The target is a TFIIS-type domain-containing protein from Christensenellaceae: MANFFGKDGKQLTDEELEQAVGGLTFTEGSSFFKLMMQKKCSHCGSIEFTVDAVSQNKDTVYVRCKKCGTVYDLENK

The starting binder is an antibody Fv: VH: EVQLVESGGGLMRPGGSLKLSCAASGFTVSDHHMSWVRQTPEKRLEWVAYIFLDDSYTYYADTEKGRFTISRDNAKNTLYLQLSSLKIEDTAMYYCVRLDEDTYHADYWGQGTSVTVSS VL: DIKMTQSPSSMYASLGERVTFTCKASQDVFIYVSWFQQRPGKSPKTLIYRTSTLADGVPSRFSGSGSGQDYSLTISSLEYEDMGVYFCLQERYYPPTFGGGTKLELK

In silico complex, binder last:
Amino acid sequence: MANFFGKDGKQLTDEELEQAVGGLTFTEGSSFFKLMMQKKCSHCGSIEFTVDAVSQNKDTVYVRCKKCGTVYDLENK
Amino acid sequence: EVQLVESGGGLMRPGGSLKLSCAASGFTVSDHHMSWVRQTPEKRLEWVAYIFLDDSYTYYADTEKGRFTISRDNAKNTLYLQLSSLKIEDTAMYYCVRLDEDTYHADYWGQGTSVTVSS
Amino acid sequence: DIKMTQSPSSMYASLGERVTFTCKASQDVFIYVSWFQQRPGKSPKTLIYRTSTLADGVPSRFSGSGSGQDYSLTISSLEYEDMGVYFCLQERYYPPTFGGGTKLELK
Repeated sequence: MANFFGKDGKQLTDEELEQAVGGLTFTEGSSFFKLMMQKKCSHCGSIEFTVDAVSQNKDTVYVRCKKCGTVYDLENK
Repeated sequence: EVQLVESGGGLMRPGGSLKLSCAASGFTVSDHHMSWVRQTPEKRLEWVAYIFLDDSYTYYADTEKGRFTISRDNAKNTLYLQLSSLKIEDTAMYYCVRLDEDTYHADYWGQGTSVTVSS
Repeated sequence: DIKMTQSPSSMYASLGERVTFTCKASQDVFIYVSWFQQRPGKSPKTLIYRTSTLADGVPSRFSGSGSGQDYSLTISSLEYEDMGVYFCLQERYYPPTFGGGTKLELK
């Protein structure tokens, strides 16, 4: 399962991750939670990411692979 | 003060090989993602290769794949680009570039070293 | 590969004018655009990254904006030292790709 990191290099807890992606509560098993936790970098295979940006309307989270810097958009639909 | 000084460029014939060096000062080269970018005689900029903090991961432009090798020597604080099977199209100014470890944007560029490939 | 189109290839402007450079991506690159200045005879220098964030030491007369496929760099009041070529770069997708550049010449 994918691991998400803050700017200080420490792995975010699930609670910290939820706040970083917009402060909306989501449960394990939701489609957006599954999308984030199943993310794997298609360039290098890493499962380590940072939350790089969130769209203004908070429907899209941009994550960056920590190994190769590739950015992916993850849509909260 | 961060400095990047490239060397090793020159005039080569097609099919030749050349090793470019980038001496870094003001930082430790192994603590940063690094890259090579080239500028053609037509002034177009093209990225060439990346080496990331995990030295086992590198990325190459498709046109250079299999011909160029990026590497670094931490004891010498130096980044390298090995050019092989040179083509006329490889004629360019080659720049050493440091990348920010969080944002991956280019934060420092070297002065460049010139490579000319002609028959 | 993502094509970054900069038009025109050159511009003329007078000191003190507001100058705007544009860059169009062939697909959505969501904020991951950088701008570089290359003064005559010098290596490139990063001005802006992530669309609008000024790099260290860059004067505040430079600003960037844009979203999606359309991005711009603005010099609020042109100075003599601003002469050179300006390049955009998208970094959303591999390979990162540069625009062809716009040369700024003083009248």

The site spans strands carrying D52, Y62, R64, V71 and D73, and loops carrying K7, H43, C44, K66, K67 and C68. Binder residues are marked heavy or light and numbered sequentially along each chain; unmarked residues are the target's. Every structure and effect on binding here is computed, not measured. Each step edits the baseline, the best design so far.

## Step 1

Q: The starting antibody has no reliably modelled placement. Could heavy F52H + heavy Y104F boost binding?

A: Yes, it is predicted to, and both edits stay. Heavy H52 hydrogen-bonds to the K66 backbone and rests on K67, while heavy F104 lies against R64, C68 and G69. Either edit could be what settles the antibody there.

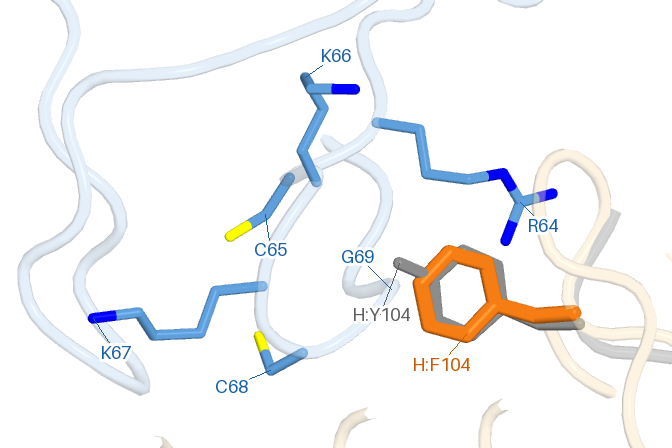
Heavy Y104F beside R64 through G69, with the old side chain gray, the new one orange and target residues blue. Each close-up shows one of several predicted models, with close polar atoms joined by dashes; the description keeps to bonds found in a majority of the models.

## Step 2

Q: Heavy H52 contacts K66 and K67, while heavy D102 only grazes R64. Does heavy H52N + heavy D102Y give better affinity than the baseline?

A: Yes, predicted affinity improves, and both are kept. Heavy N52 retains only K67, but heavy Y102 packs against K7 and T50 and hydrogen-bonds to the V51 backbone. The larger ring plausibly covers surface that aspartate cannot.

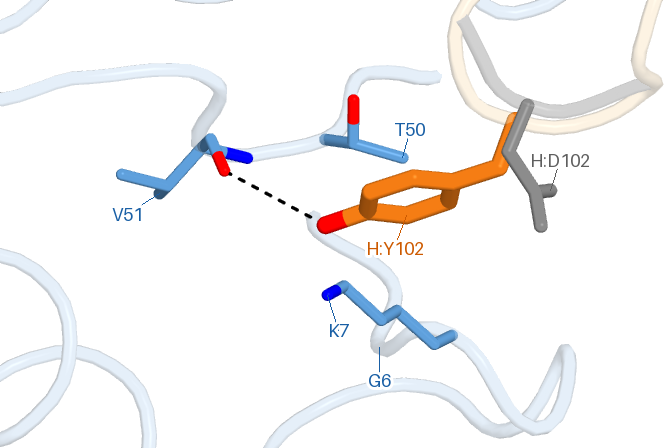
Heavy D102Y with G6, K7, T50 and V51.

## Step 3

Q: Heavy H33 brushes K66 and K67, heavy Y57 hydrogen-bonds to H43 and covers C44, K67 and C68, and light F30 meets A53 and Y62. Is binding preserved with heavy H33K + heavy Y57T + light F30I?

A: No, predicted binding falls sharply, and no dependable placement remains. Losing the broad tyrosine contact, or adding a lysine beside two others, could be responsible.

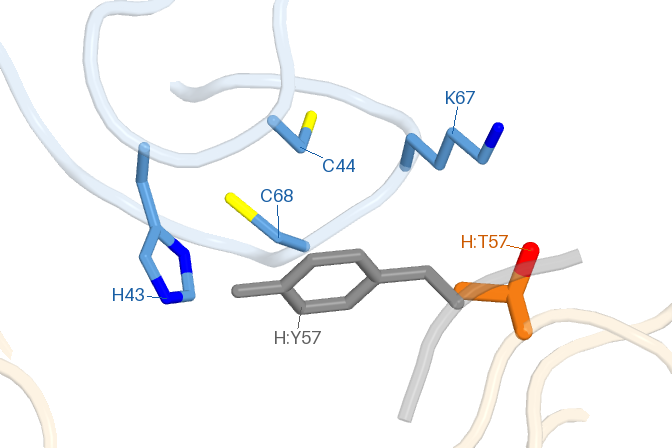
Heavy Y57T with H43, C44, K67 and C68.

## Step 4

Q: Heavy S56 skims K67, heavy Y59 touches H43, and light Y32 hydrogen-bonds to D52 and meets V71. Does binding survive heavy S56Q + heavy Y59S + light Y32H intact?

A: No, it is predicted to weaken greatly. Heavy Q56 still skims K67, heavy S59 loses H43, and light H32 keeps only V71. Light R50 and light Y94 also lose backbone hydrogen bonds, suggesting that shrinking the tyrosines loosens the wider interface.

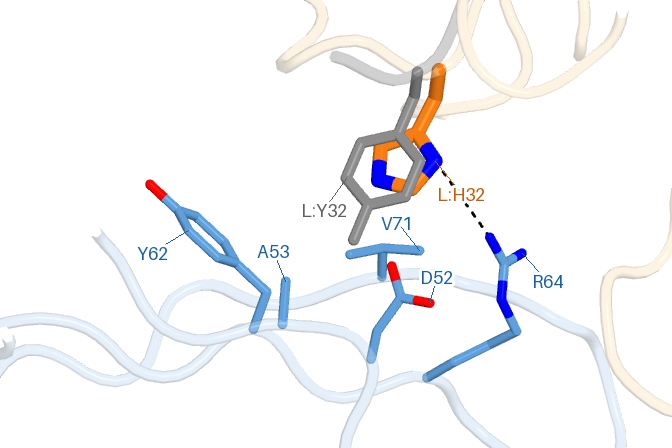
Light Y32H with D52, A53, Y62, R64 and V71.

## Step 5

Q: Heavy Y59 touches H43, heavy F104 covers R64, C68 and G69, and light F30 meets A53 and Y62. Could heavy Y59W + heavy F104D + light F30L strengthen binding?

A: No, predicted binding is severely reduced. Heavy W59 finds no lasting contact, heavy D104 keeps only R64, and light L30 shifts to D73. The aspartate's new salt bridge apparently cannot offset the combined losses.

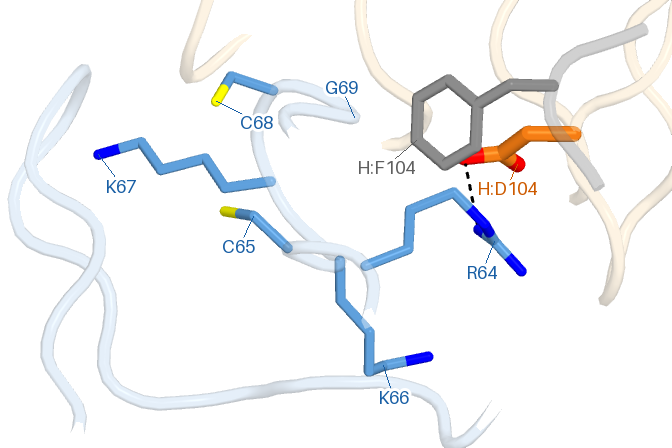
Heavy F104D beside R64 through G69.

## Step 6

Q: Light R50 holds D52 through a salt bridge and a hydrogen bond to its backbone. Does light R50H improve on the baseline's affinity?

A: No, computed affinity is poorer. Light H50 still touches D52 but makes neither bond. In this baseline, those bonds seem worth more than the packing gained elsewhere on G9 and R64.

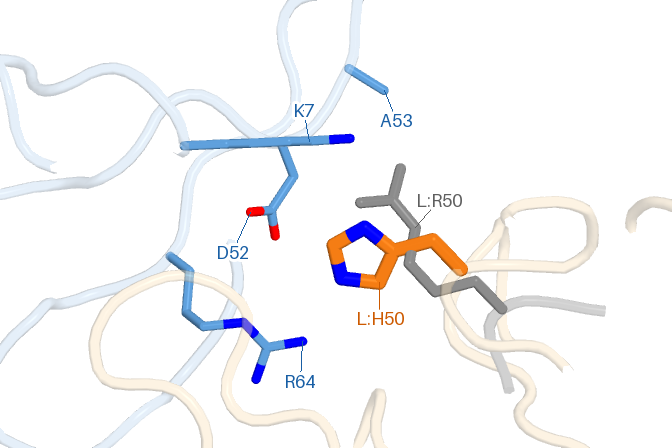
Light R50H with K7, D52, A53 and R64.

## Step 7

Q: Heavy N52 rests on K67, and heavy Y57 spans H43, C44, K67 and C68. Is binding preserved in the heavy N52F + heavy Y57H variant?

A: No, modelled binding drops steeply, and the placement becomes uncertain. The starting design also has heavy F52 and no clear placement, hinting that phenylalanine fits poorly, though heavy Y57H may contribute.

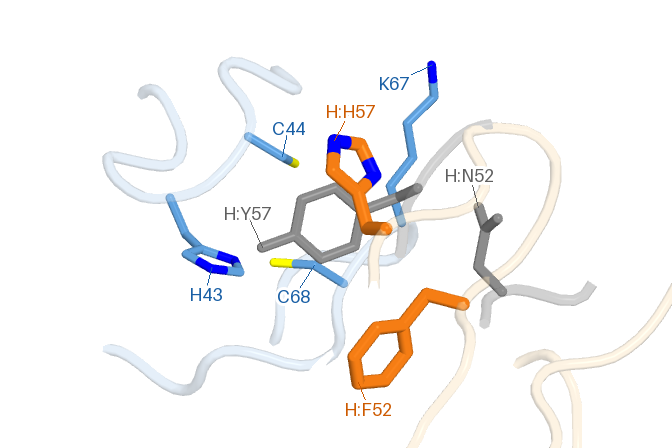
Heavy N52F + heavy Y57H with H43, C44, K67 and C68.

## Step 8

Q: Light F30 meets A53 and Y62, while light Y94 touches H43 and hydrogen-bonds to the C68 backbone. Does binding survive light F30Q + light Y94L?

A: It is expected to weaken. Light Q30 keeps Y62 and hydrogen-bonds to D73; light L94 keeps only H43. Leucine's side chain cannot hydrogen-bond to C68, which may explain part of the cost.

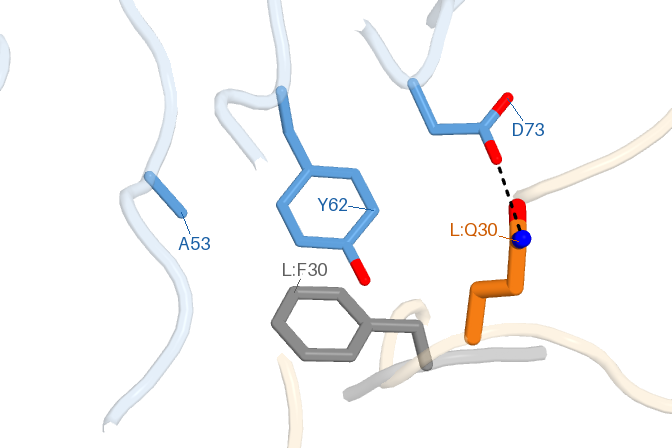
Light F30Q with A53, Y62 and D73.

## Step 9

Q: Light F30 and light Y94 have those same contacts, and light E91 has no lasting partner. Could light F30I + light E91D + light Y94K boost binding?

A: Yes, it is predicted to, and all three join the baseline. Light I30 keeps Y62, light D91 forms a salt bridge and a backbone hydrogen bond with R64, and light K94 hydrogen-bonds to T70 and the C68 backbone. These gains seem to outweigh losses that include light R50's bond to the D52 backbone.

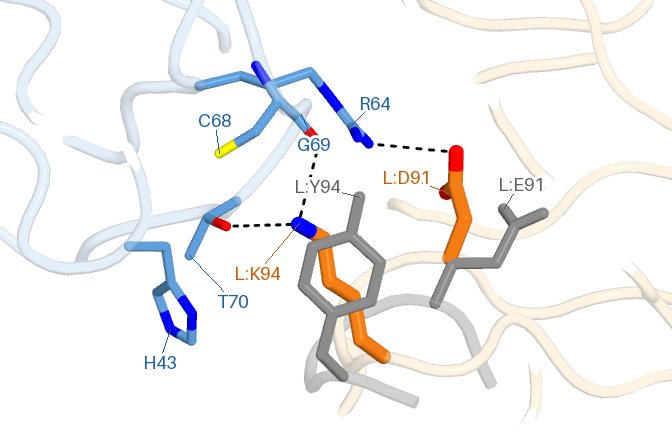
Light E91D + light Y94K with H43, R64, C68, G69 and T70.

## Step 10

Q: Heavy Y50 hydrogen-bonds to the K67 backbone; light Y32 hydrogen-bonds to D52 and touches R64 and V71. Does heavy Y50A + light Y32F give better affinity?

A: No, predicted affinity is far poorer. Heavy A50 loses contact, and light F32 lies against D52, Y62 and V71 without a hydrogen bond. Each edit removes a hydroxyl, and either loss may matter.

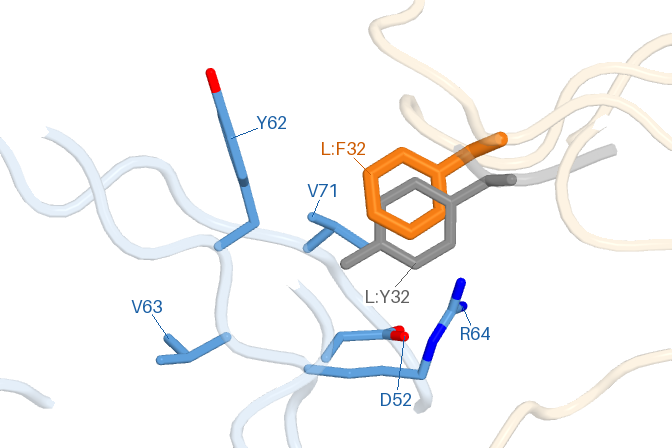
Light Y32F with D52, Y62, V63, R64 and V71.

## Step 11

Q: Heavy Y102 covers G9, T50 and K66, and light D91 pairs with R64. Is binding preserved with heavy Y102E + light D91S?

A: No, computed binding is much reduced. Heavy E102 trades its packing for a K66 salt bridge, and light S91 merely grazes R64 and V71. Exchanging one charge pair for another probably leaves the lost ring uncompensated.

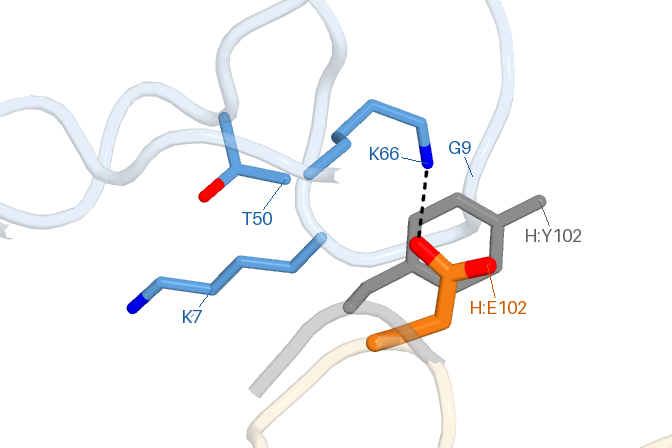
Heavy Y102E with K7, G9, T50 and K66.

## Step 12

Q: Heavy F104 covers R64, K66, C68 and G69; light R50 pairs with D52 but sits near the like charge of R64. Does binding survive heavy F104L + light R50Y intact?

A: Yes, it is predicted to stay about level, so the baseline stands. Heavy L104 touches only R64, while light Y50 meets K7 and hydrogen-bonds to D52. Relief of repulsion may balance the lost packing, or both edits may be nearly neutral.

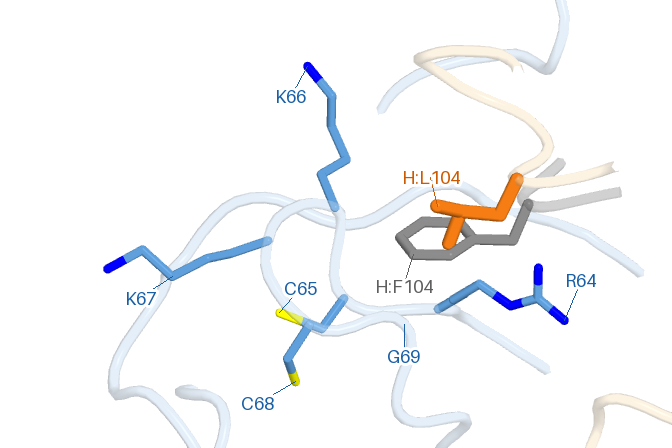
Heavy F104L beside R64 through G69.

## Step 13

Q: Heavy F104 still covers R64, K66, C68 and G69. Could heavy F104Y strengthen binding?

A: No, predicted binding declines. Heavy Y104 hydrogen-bonds to the C65 and K66 backbones but loses C68. The new bonds may not repay the cost of stripping water from the hydroxyl.

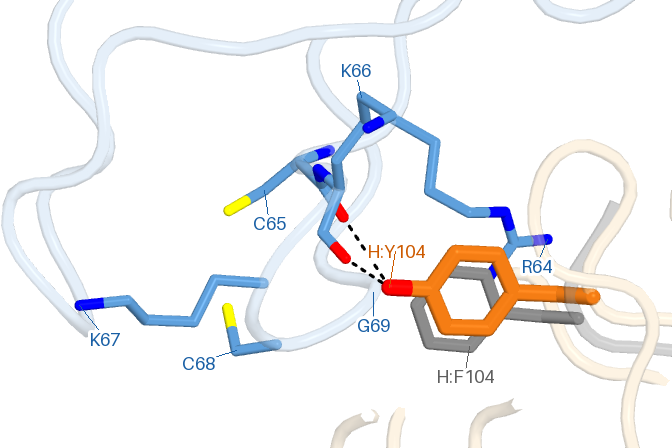
Heavy F104Y beside R64 through G69.

## Step 14

Q: Light R50 keeps its D52 salt bridge, close to R64. Does light R50H give better affinity than the present baseline?

A: Yes, predicted affinity improves, and the edit stays. Light H50 packs against D52 and K7 and hydrogen-bonds to the latter, while heavy Y102 gains F5 and K7. Unlike in step 6, the arginine has no backbone bond to lose and has a like charge nearby, which may explain the reversal.

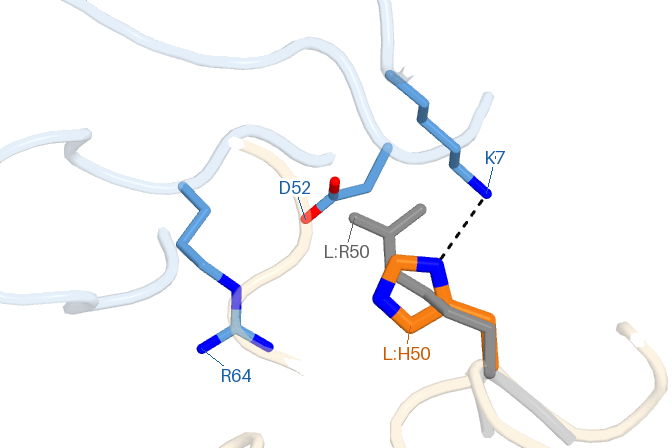
Light R50H with K7, D52 and R64.

## Step 15

Q: Heavy Y50 bonds to the K67 backbone, heavy N52 rests on K67, and heavy E101 forms a salt bridge with K66. Is binding preserved with heavy Y50I + heavy N52D + heavy E101K?

A: No, modelled binding falls sharply. Heavy D52 keeps K67, but heavy I50 loses contact and heavy K101 scarcely reaches K66. The lost bond and reversed charge probably outweigh a new salt bridge from heavy D54 to K67.

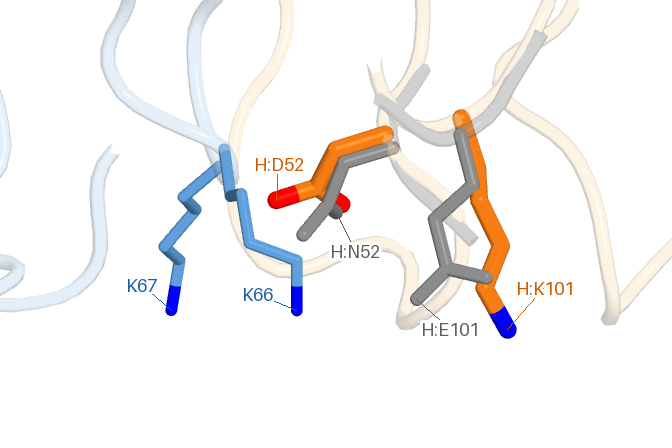
Heavy N52D + heavy E101K with K66 and K67.

## Step 16

Q: Heavy Y50 bonds to the K67 backbone, and heavy Y57 covers C44, K67 and C68. Does binding survive heavy Y50D + heavy Y57F intact?

A: No, it is expected to weaken. Heavy D50 has no stable contact, and heavy F57 keeps only C68. Heavy N52 picks up a K67 backbone bond, perhaps softening the loss.

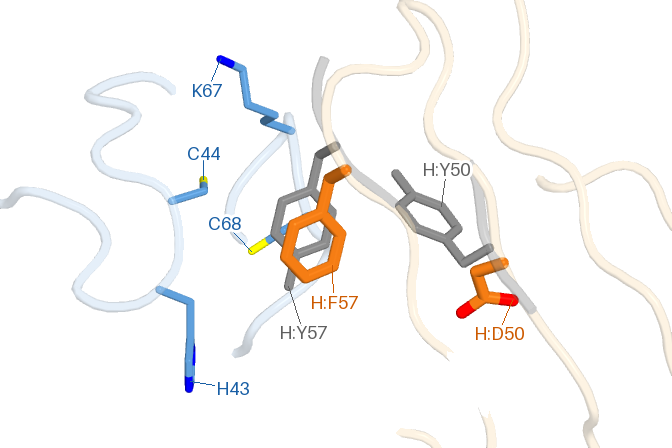
Heavy Y50D + heavy Y57F with H43, C44, K67 and C68.

## What the predictions favor

The best design comes from step 14 and is predicted to bind far better than the start, with a confidently modelled interface. It carries heavy F52N + D102Y + Y104F and light F30I + R50H + E91D + Y94K.

Its sequence is: VH: EVQLVESGGGLMRPGGSLKLSCAASGFTVSDHHMSWVRQTPEKRLEWVAYINLDDSYTYYADTEKGRFTISRDNAKNTLYLQLSSLKIEDTAMYYCVRLDEYTFHADYWGQGTSVTVSS VL: DIKMTQSPSSMYASLGERVTFTCKASQDVIIYVSWFQQRPGKSPKTLIYHTSTLADGVPSRFSGSGSGQDYSLTISSLEYEDMGVYFCLQDRYKPPTFGGGTKLELK

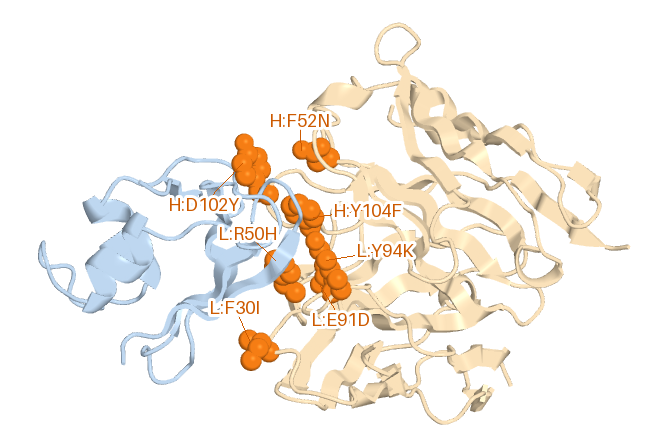
The final complex, with the target pale blue, the binder pale orange and side chains that differ from the start as orange spheres.

The predictions favor aromatic coverage by the heavy chain: heavy Y102 over F5, K7, G9 and K66, heavy Y57 over C44, K67 and C68, and phenylalanine rather than tyrosine at heavy 104. They favor complementary charges, with heavy E101 at K66, light D91 at R64 and the untested light R92 at D73. Hydrogen bonds from heavy Y50 to K67, light Y32 to D52, and light K94 to C68 and T70 round out the interface. Histidine beats arginine at light 50 only after the other light-chain edits are in place.

The predictions discourage replacing the contacting tyrosines of the final design, returning phenylalanine to heavy 52, placing lysines near K66 and K67, and trading broad ring packing for a lone salt bridge. Most of these lessons rest on grouped edits; only heavy 104 and light 50 are tested alone.